# Recognition of a helical surface on VirC1

A phenylalanine stands among the helices of VirC1 from Rhodobacterales, at a site where leucines and an isoleucine lie alongside charged, mostly acidic side chains. This study followed a minibinder of 81 residues as a script made changes to it. All structures and outcomes came from computer prediction, and none was measured at the bench.

Target sequence: MNLITFASLKGGAGKTTSLMAACGSLVSRGTRVGLFEADDNQPLHAWREYAQGKGTWNDACEIANAMDLAAFEQAYEHFETSGYDIALADTQGGGSEFNATIIASSDLIVIPSALTRLDLDSTLDTYAVVDEILEQTETPDIPVAILITQMPSRRLTSAQSFCLDIIEQLPSFDCTLPYRSAFADIKSLGMLHIYREALSQIPSKRIAATHITTAIADADRLADTLLEALEAQDAHP

Starting binder: MSLSDVASFERHPDGTATIRFNLDGLEREIRTDDIREARKALLEFLKLYVFESDASDEDKRKAAKQMFSLLREFEEWLKER

In silico complex, binder last:
């Protein structure tokens, strides 16, 4: 089983949104996905509750409590022995010994970042913290890469272009997750591939379904990028 | 200041290097054989330069590129020593 961890010291960087988008894409293609809920606010459990109420949840995805080390270890063993191919973890903001354990157990670490100066500051701090954890846990070979989120659809401002130029000096994905209302609302929509299908059955919702199709294409590129990063790691024994 | 003066490292016979960052009166120096220590020093210095200095964004971009290029050279040297 491969573990992908989404890490951010600051809220609003698109951490949970990126995880949900990737999850929905992976399960839509037949992947069994385990989710580690390690956030006190329980956004993943809330997401499932809303999605189940709307009929937009795919049961190929299971959420496990991972609020402490013992719960995480039990959930990891459960997913690995139950035939889950990929697990996704959402770390709590700030540093903790528990976040260090999740990071050290990862096969890929994703650092989401938007393109503001405040996001740049947080991204540099997050990268430094992750890097220090990997050294202290003697797992320096785990790949770490920045995922640019909330990418504007128009030409970047000079401030955004500056942030991008700095971020690109660190390991970063070529793929970006653009700003879309579907991603901003994903917590209340459920899994986008199912939500799009439900909308397509309602004649008055045809334009809304088109906007979801566009967001799905972005989520699929993200999932492809994450899978490629995992395969590159496996190709170098 | 010339961008060629932004960052350098001096190799030592004991397998360590002295890494120096120097921009606009800001400077940082560390002696290490550890890529993590070098990257931490780089990120700390880069944040200070980007957010606290009066340098232009173009100079900040060029400085970042040069510092990360040096870090890659240091990493390659560590693998070969």
């Amino acid at each position: 089983m491969n573990l992908i961890t989404f890490a951010s010291l600051k809220g609003g960087a698109g951490k949970t949104t990126s995880l949900m988008a990737a999850c929905g894409s992976l399960v839509s293609r037949g992947t069994r996905v385990g989710l580690f809920e390690a956030d006190d606010n329980q956004p993943l459990h809330a997401w499932r509750e809303y999605a189940q109420g709307k009929g937009t949840w795919n049961d190929a995805c299971e959420i496990a409590n991972a609020m402490d080390l013992a719960a995480f270890e039990q959930a990891y063993e459960h997913f690995e022995t139950s035939g889950y191919d990929i697990a996704l973890a959402d770390t709590q903001g700030g540093g903790s010994e528990f976040n260090a354990t999740i990071i050290a157990s990862s096969d890929l670490i994703v650092i989401p970042s938007a393109l503001t100066r405040l996001d740049l500051d947080s991204t540099l701090d997050t990268y430094a913290v992750v890097d220090e954890i990997l050294e202290q846990t003697e797992t320096p070979d785990i790949p770490v890469a920045i995922l640019i989120t909330q990418m504007p659809s128009r030409r970047l401002t000079s401030a955004q272009s500056f942030c991008l130029d700095i971020i690109e000096q660190l390991p970063s994905f070529d793929c970006t997750l653009p700003y879309r209302s579907a991603f901003a609302d994903i917590k209340s929509l459920g899994m986008l591939h199912i939500y799009r299908e439900a909308l397509s059955q309602i004649p008055s919702k045809r334009i809304a379904a088109t906007h979801i199709t566009t967001a799905i294409a972005d989520a699929d590129r993200l999932a492809d990028t994450l899978l490629e990063a995992l395969e590159a790691q496996d190709a170098h024994p | 200041m010339s961008l060629s003066d932004v960052a350098s490292f001096e190799r030592h016979p004991d397998g360590t290097a002295t890494i120096r960052f120097n921009l606009d009166g800001l400077e940082r120096e560390i002696r290490t054989d550890d890529i993590r220590e070098a990257r931490k020093a780089l990120l700390e210095f880069l944040k200070l330069y980007v957010f606290e200095s009066d340098a232009s964004d173009e100079d900040k971009r060029k400085a970042a590129k040069q510092m990360f290029s040096l870090l890659r050279e240091f990493e390659e040297w560590l693998k070969e020593r």

The binder faced the target's Phe162 and its neighbours mainly with two helices. Each mutant was made from, and compared with, the best design so far, called the template. Throughout, residues numbered up to 81 belong to the binder, and those above 100 to the target.

## 1. Lys60 to Glu

Lys60, on the binder's second helix, lay against the target's Phe162, close to the like charge of Arg117. With Glu in its place, predicted affinity was far lower. Glu60 found no lasting partner, Asp57 left Phe162, and Phe51 left Arg117 and Leu120, although Lys65 gained a salt bridge to Asp165. Lysine's long chain on the ring probably mattered more than its repulsion from Arg117.

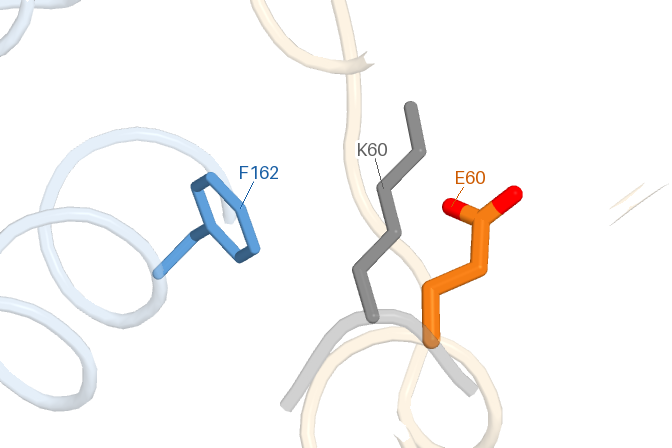
Lys60 to Glu beside Phe162, with the old side chain in gray, the new one in orange and target residues in blue. These views use one predicted model apiece and draw its polar contacts as dashes; the discussion ignores those that don't recur across predictions.

## 2. Phe68 to Leu

Farther along that helix, Phe68 rested on the target's Gln169 and Leu170. The Leu mutant was a much poorer predicted binder. It reached Gln169 alone. Losing the nonpolar contact with Leu170 may have contributed in this setting, but hardly explains so large an effect.

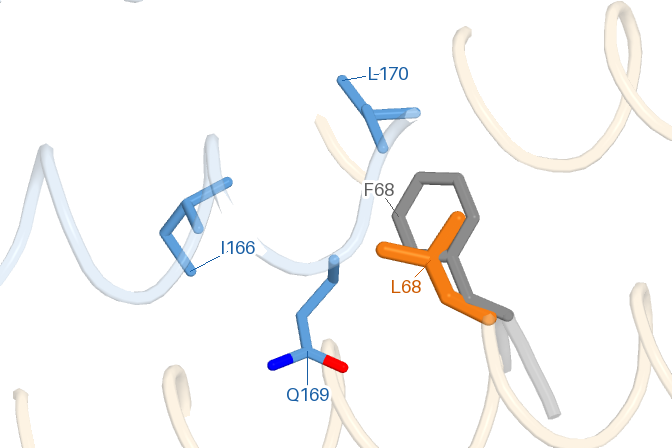
Phe68 to Leu, with the target's Ile166, Gln169 and Leu170.

## 3. Asp57 to Arg

Asp57 of the second helix formed a salt bridge with the target's Arg117 and touched Phe162. When it became Arg, the modelled interface deteriorated sharply. Arg57 lay against Ala159 and Phe162, but could not pair with another positive residue, and the lost bridge was the likely cost.

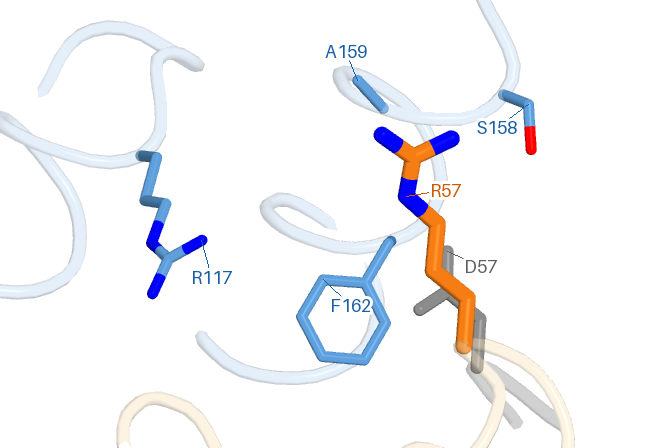
Asp57 to Arg among the target's Arg117, Ser158, Ala159 and Phe162.

## 4. Phe51 to Tyr

On the first helix, Phe51 nestled against the target's Arg117, Leu120 and Asp121. Changing it to Tyr was predicted to be harmful. Tyr51 retained only Asp121, and Leu46 replaced Lys47 against Leu124. The added hydroxyl may have shifted the ring away from Leu120 and the arginine side chain.

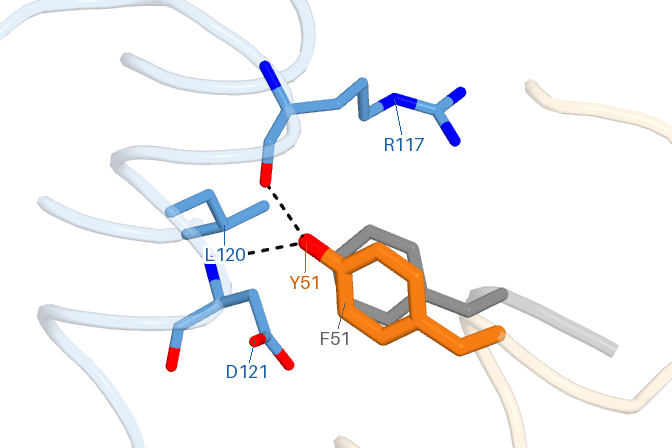
Phe51 to Tyr, with the target's Arg117, Leu120 and Asp121.

## 5. Lys40 to Leu

Lys40, also on the first helix, paired with the target's Glu132. Leu here was predicted to be harmless, with no clear benefit. It gave up the salt bridge and settled against Ala128. Either the ion pair was worth little or the new nonpolar contact made up for it.

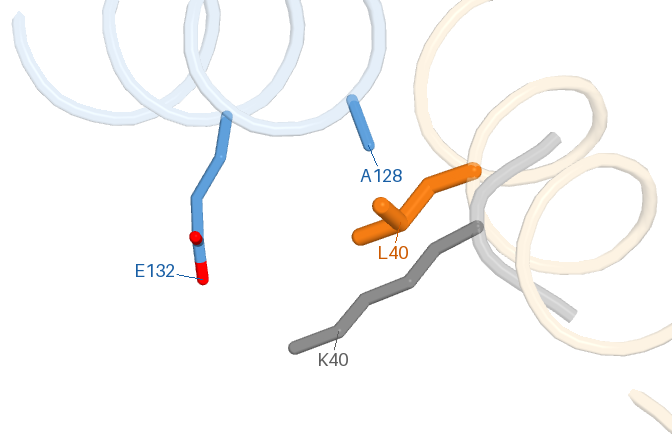
Lys40 to Leu near the target's Ala128 and Glu132.

## 6. Phe51 to Met

Phe51, the ring against the target's Arg117, Leu120 and Asp121, was next changed to Met. The result was a poorer predicted binder. Met51 only grazed Arg117 and Asp121, while Lys47 moved from Leu124 onto Asp121. Together with the Tyr mutant, this suggested that the patch suited a flat, wholly nonpolar ring.

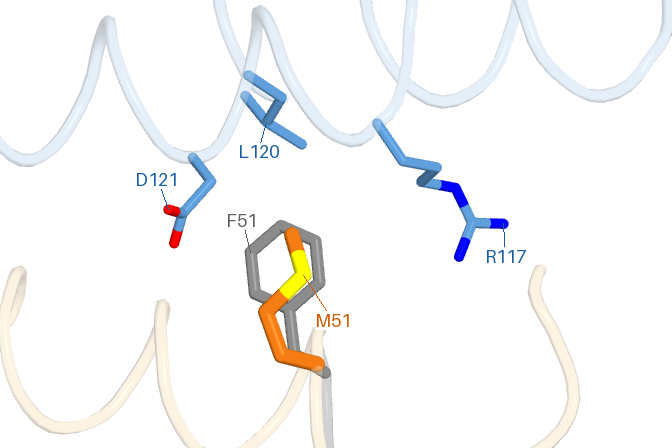
Phe51 to Met beside the target's Arg117, Leu120 and Asp121.

## 7. Asp57 to Thr

Thr replaced Asp57, the partner of the target's Arg117 and a neighbour of Phe162. Predicted affinity fell steeply. Thr57 still touched Phe162, but the salt bridge was gone and Phe51 slipped off Leu120. Since neutral and positive replacements both fared badly, the negative charge itself appeared to matter.

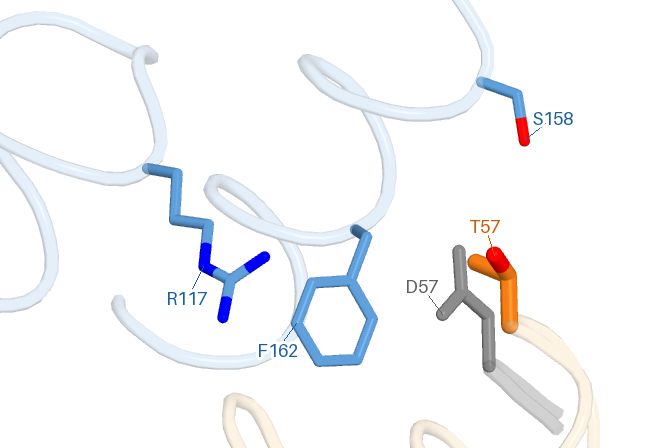
Asp57 to Thr, with the target's Arg117, Ser158 and Phe162.

## 8. Val50 to Ile

Val50 of the first helix touched the target's Phe162. On its change to Ile, the modelled interface improved, and this mutant became the template. Ile50 reached Ile166 as well as Phe162, its extra carbon presumably filling nonpolar space. Farther away, Arg36 gained contact with Leu134, Arg39 with Leu170, and Lys40 with Glu132.

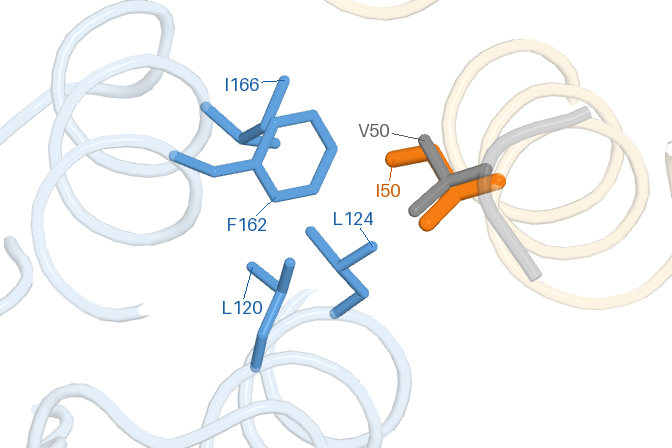
Val50 to Ile among the target's Leu120, Leu124, Phe162 and Ile166.

## 9. Lys47 to Tyr

From the first helix, Lys47 formed salt bridges to the target's Asp121 and Asp125. Predicted affinity was lower with Tyr. Tyr47 leaned on Asp121 and hydrogen bonded to it, but left Asp125, and Arg36 lost a hydrogen bond to the backbone of Ile142. A neutral hydroxyl was probably a poor substitute for a positive charge between acids.

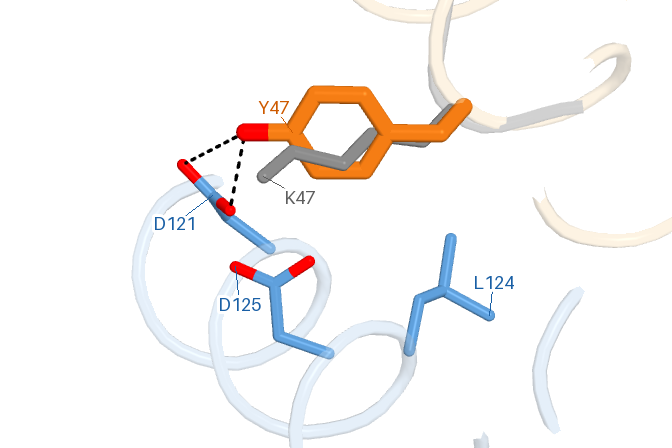
Lys47 to Tyr, with the target's Asp121, Leu124 and Asp125.

## 10. Ile50 to Glu

Ile50, which lay against the target's Phe162 and Ile166, became Glu. The change was predicted to be very harmful, and the mutant could not be placed reliably on the target. Its contacts were therefore unknown, but stripping water from a carboxylate to bury it among nonpolar groups would be costly.

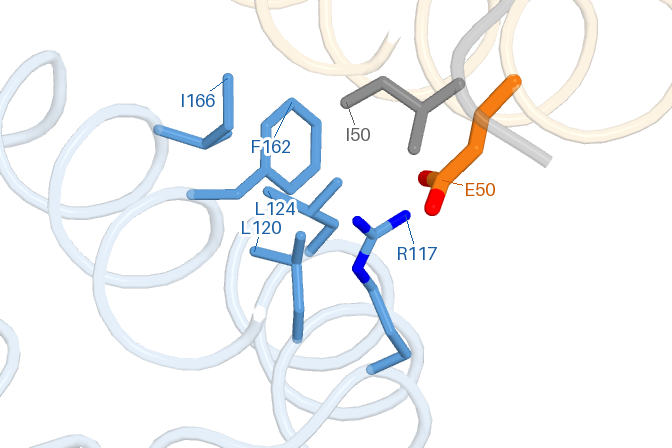
Ile50 to Glu, overlaid on the template's pose, with the target's Arg117, Leu120, Leu124, Phe162 and Ile166.

## 11. Arg36 to Pro, Arg61 to Asn, Lys65 to Asp and Phe68 to Trp

On the first helix, Arg36 paired with the target's Asp131, touched Leu134 and hydrogen bonded to the backbone of Pro140 and Ile142. On the second, Arg61 lay on Phe162 and paired with Asp165, Lys65 brushed Gln169, and Phe68 covered Gln169 and Leu170. Changing them to Pro, Asn, Asp and Trp, respectively, gave a far poorer predicted binder.

Pro36 touched only Glu135. Asn61 stayed against Asp165 without a salt bridge and, like Asp65, hydrogen bonded to Gln169, while Trp68 kept only Leu170. The loss of the arginines' networks was a plausible cause, though no single change could be blamed.

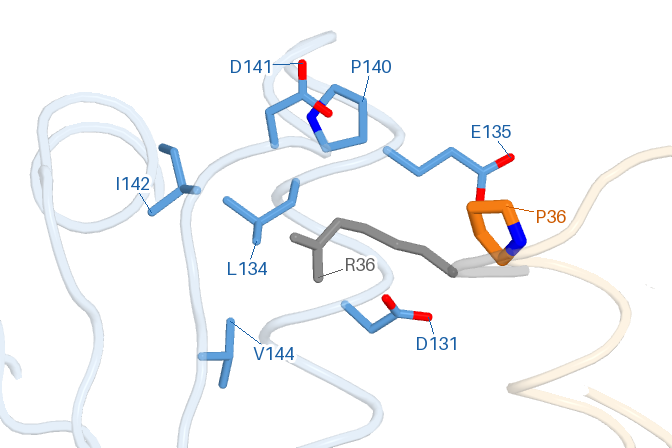
Arg36 to Pro, with the target's Asp131, Leu134, Glu135, Pro140, Asp141, Ile142 and Val144.

## 12. Glu37 to Arg

Glu37 of the first helix sat against the target's Glu135, acid beside acid. Reversing its charge with Arg was predicted to be helpful, and the change was carried forward. Arg37 remained against Glu135, and Arg36 joined it there while easing off Pro140. Relief of the repulsion was the simplest explanation.

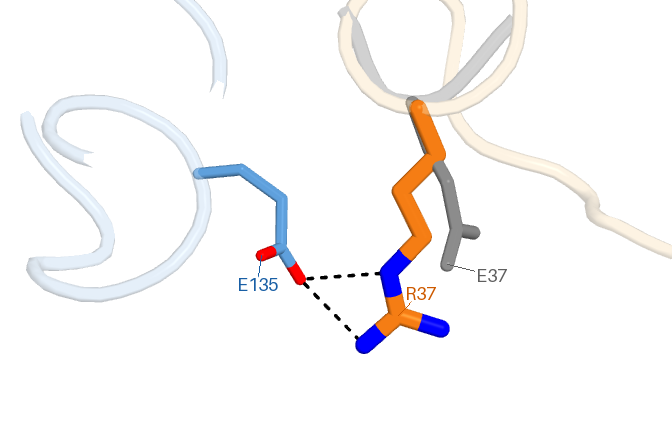
Glu37 to Arg beside the target's Glu135.

## 13. Arg39 to His, Phe51 to Asp, Asp57 to Thr and Lys65 to Ser

Arg39, on the first helix, paired with the target's Asp131 and touched Tyr127 and Leu170. Phe51 met Arg117, Leu120 and Asp121, Asp57 met Arg117 and Phe162, and Lys65 skimmed Gln169. With His, Asp, Thr and Ser in these respective places, the modelled interface deteriorated severely, and no trustworthy pose emerged. Thr57 had already been very harmful alone in the predictions, and Asp51 may have compounded this by putting an acid near Leu120 and Asp121.

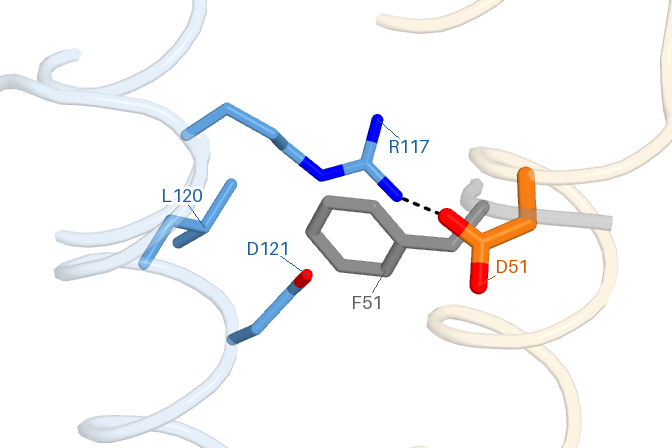
Phe51 to Asp, with the target's Arg117, Leu120 and Asp121.

## 14. Glu58 to Asp

Glu58, on the second helix, had no stable contact with the target. Shortening it to Asp left predicted affinity about the same. Asp58 made no lasting contact either, so the indifference was unsurprising for a change that conserved charge.

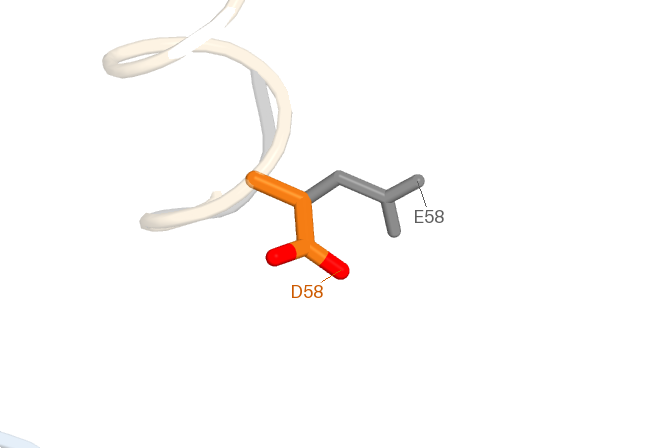
Glu58 to Asp, with no target residue near enough to be drawn.

## 15. Arg39 to His

Arg39, which engaged the target's Tyr127, Asp131 and Leu170, was now changed to His by itself. This mutant was a poorer predicted binder. His39 kept Tyr127 and hydrogen bonded to Asp131, but missed Leu170, while Arg36 returned to Pro140. In this template, the shorter, largely neutral ring apparently did not make up for arginine's reach and charge.

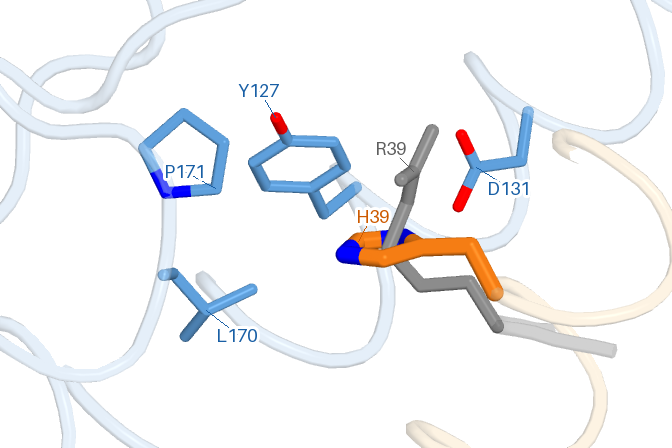
Arg39 to His among the target's Tyr127, Asp131, Leu170 and Pro171.

## 16. Leu23 to Ala, Asp34 to His, Arg39 to His and Phe68 to Val

Leu23, in a binder strand, had no steady target partner, and Asp34, in a loop, lay near the like charge of the target's Glu135. Arg39 engaged Tyr127, Asp131 and Leu170, and Phe68 touched Gln169 and Leu170. They became Ala, His, His and Val, respectively. Predicted affinity was higher, and the mutant became the template.

His34 touched and hydrogen bonded to Glu135, Lys40 paired with Glu132, and Lys47 regained Leu124. Ala23 stayed clear of the target, His39 behaved as before, and Val68 touched only Gln169. Replacing a repulsion at position 34 may have helped, but that change was never isolated. The contacts did not explain why His39 and a smaller residue 68 were tolerated here, when His39 and Leu68 had each fared poorly alone.

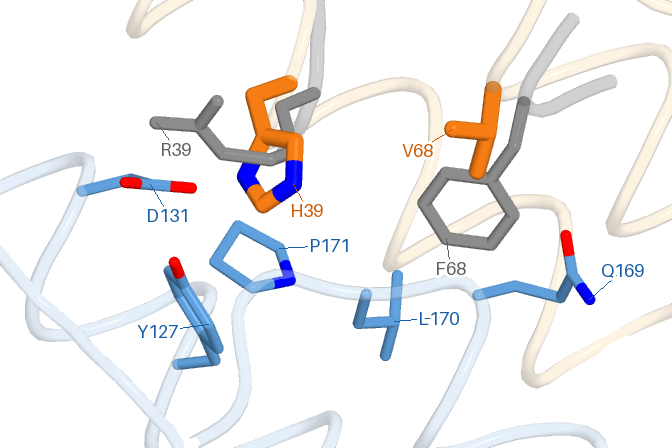
Arg39 to His and Phe68 to Val, with the target's Tyr127, Asp131, Gln169, Leu170 and Pro171.

## What the site asked of a binder

The last mutant was the best overall, a far better predicted binder than the start, with a confidently modelled interface. It carried Ala23, His34, Arg37, His39, Ile50 and Val68.

Final binder: MSLSDVASFERHPDGTATIRFNADGLEREIRTDHIRRAHKALLEFLKLYIFESDASDEDKRKAAKQMVSLLREFEEWLKER

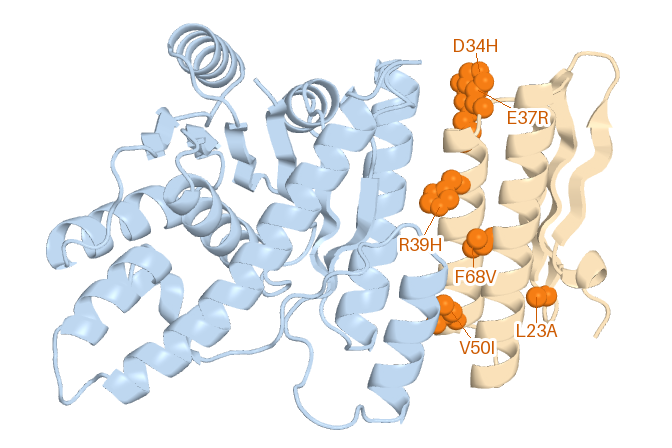
The final complex, with the target in pale blue, the binder in pale orange and side chains that differ from the start as orange spheres.

The predictions favored a nonpolar centre, with the binder's Ile50 against the target's Phe162 and Ile166, and an unmodified Phe51 ring against Leu120. Beside it, they favored an acid at position 57 for Arg117, the long chain of Lys60 on Phe162, and a positive residue at 47 for Asp121 and Asp125. Near Glu135 they preferred Arg to Glu at 37, and the best design also had His at 34. Arg36 and Arg61 kept their salt bridges to Asp131 and Asp165, though neither was tested alone.

Positions 40 and 58 tolerated the changes tried, whereas 39 and 68 seemed to depend on accompanying changes. The predictions argued against an acid at 50 or 60, against Tyr or Met at 51, and against giving up the charge at 47 or 57.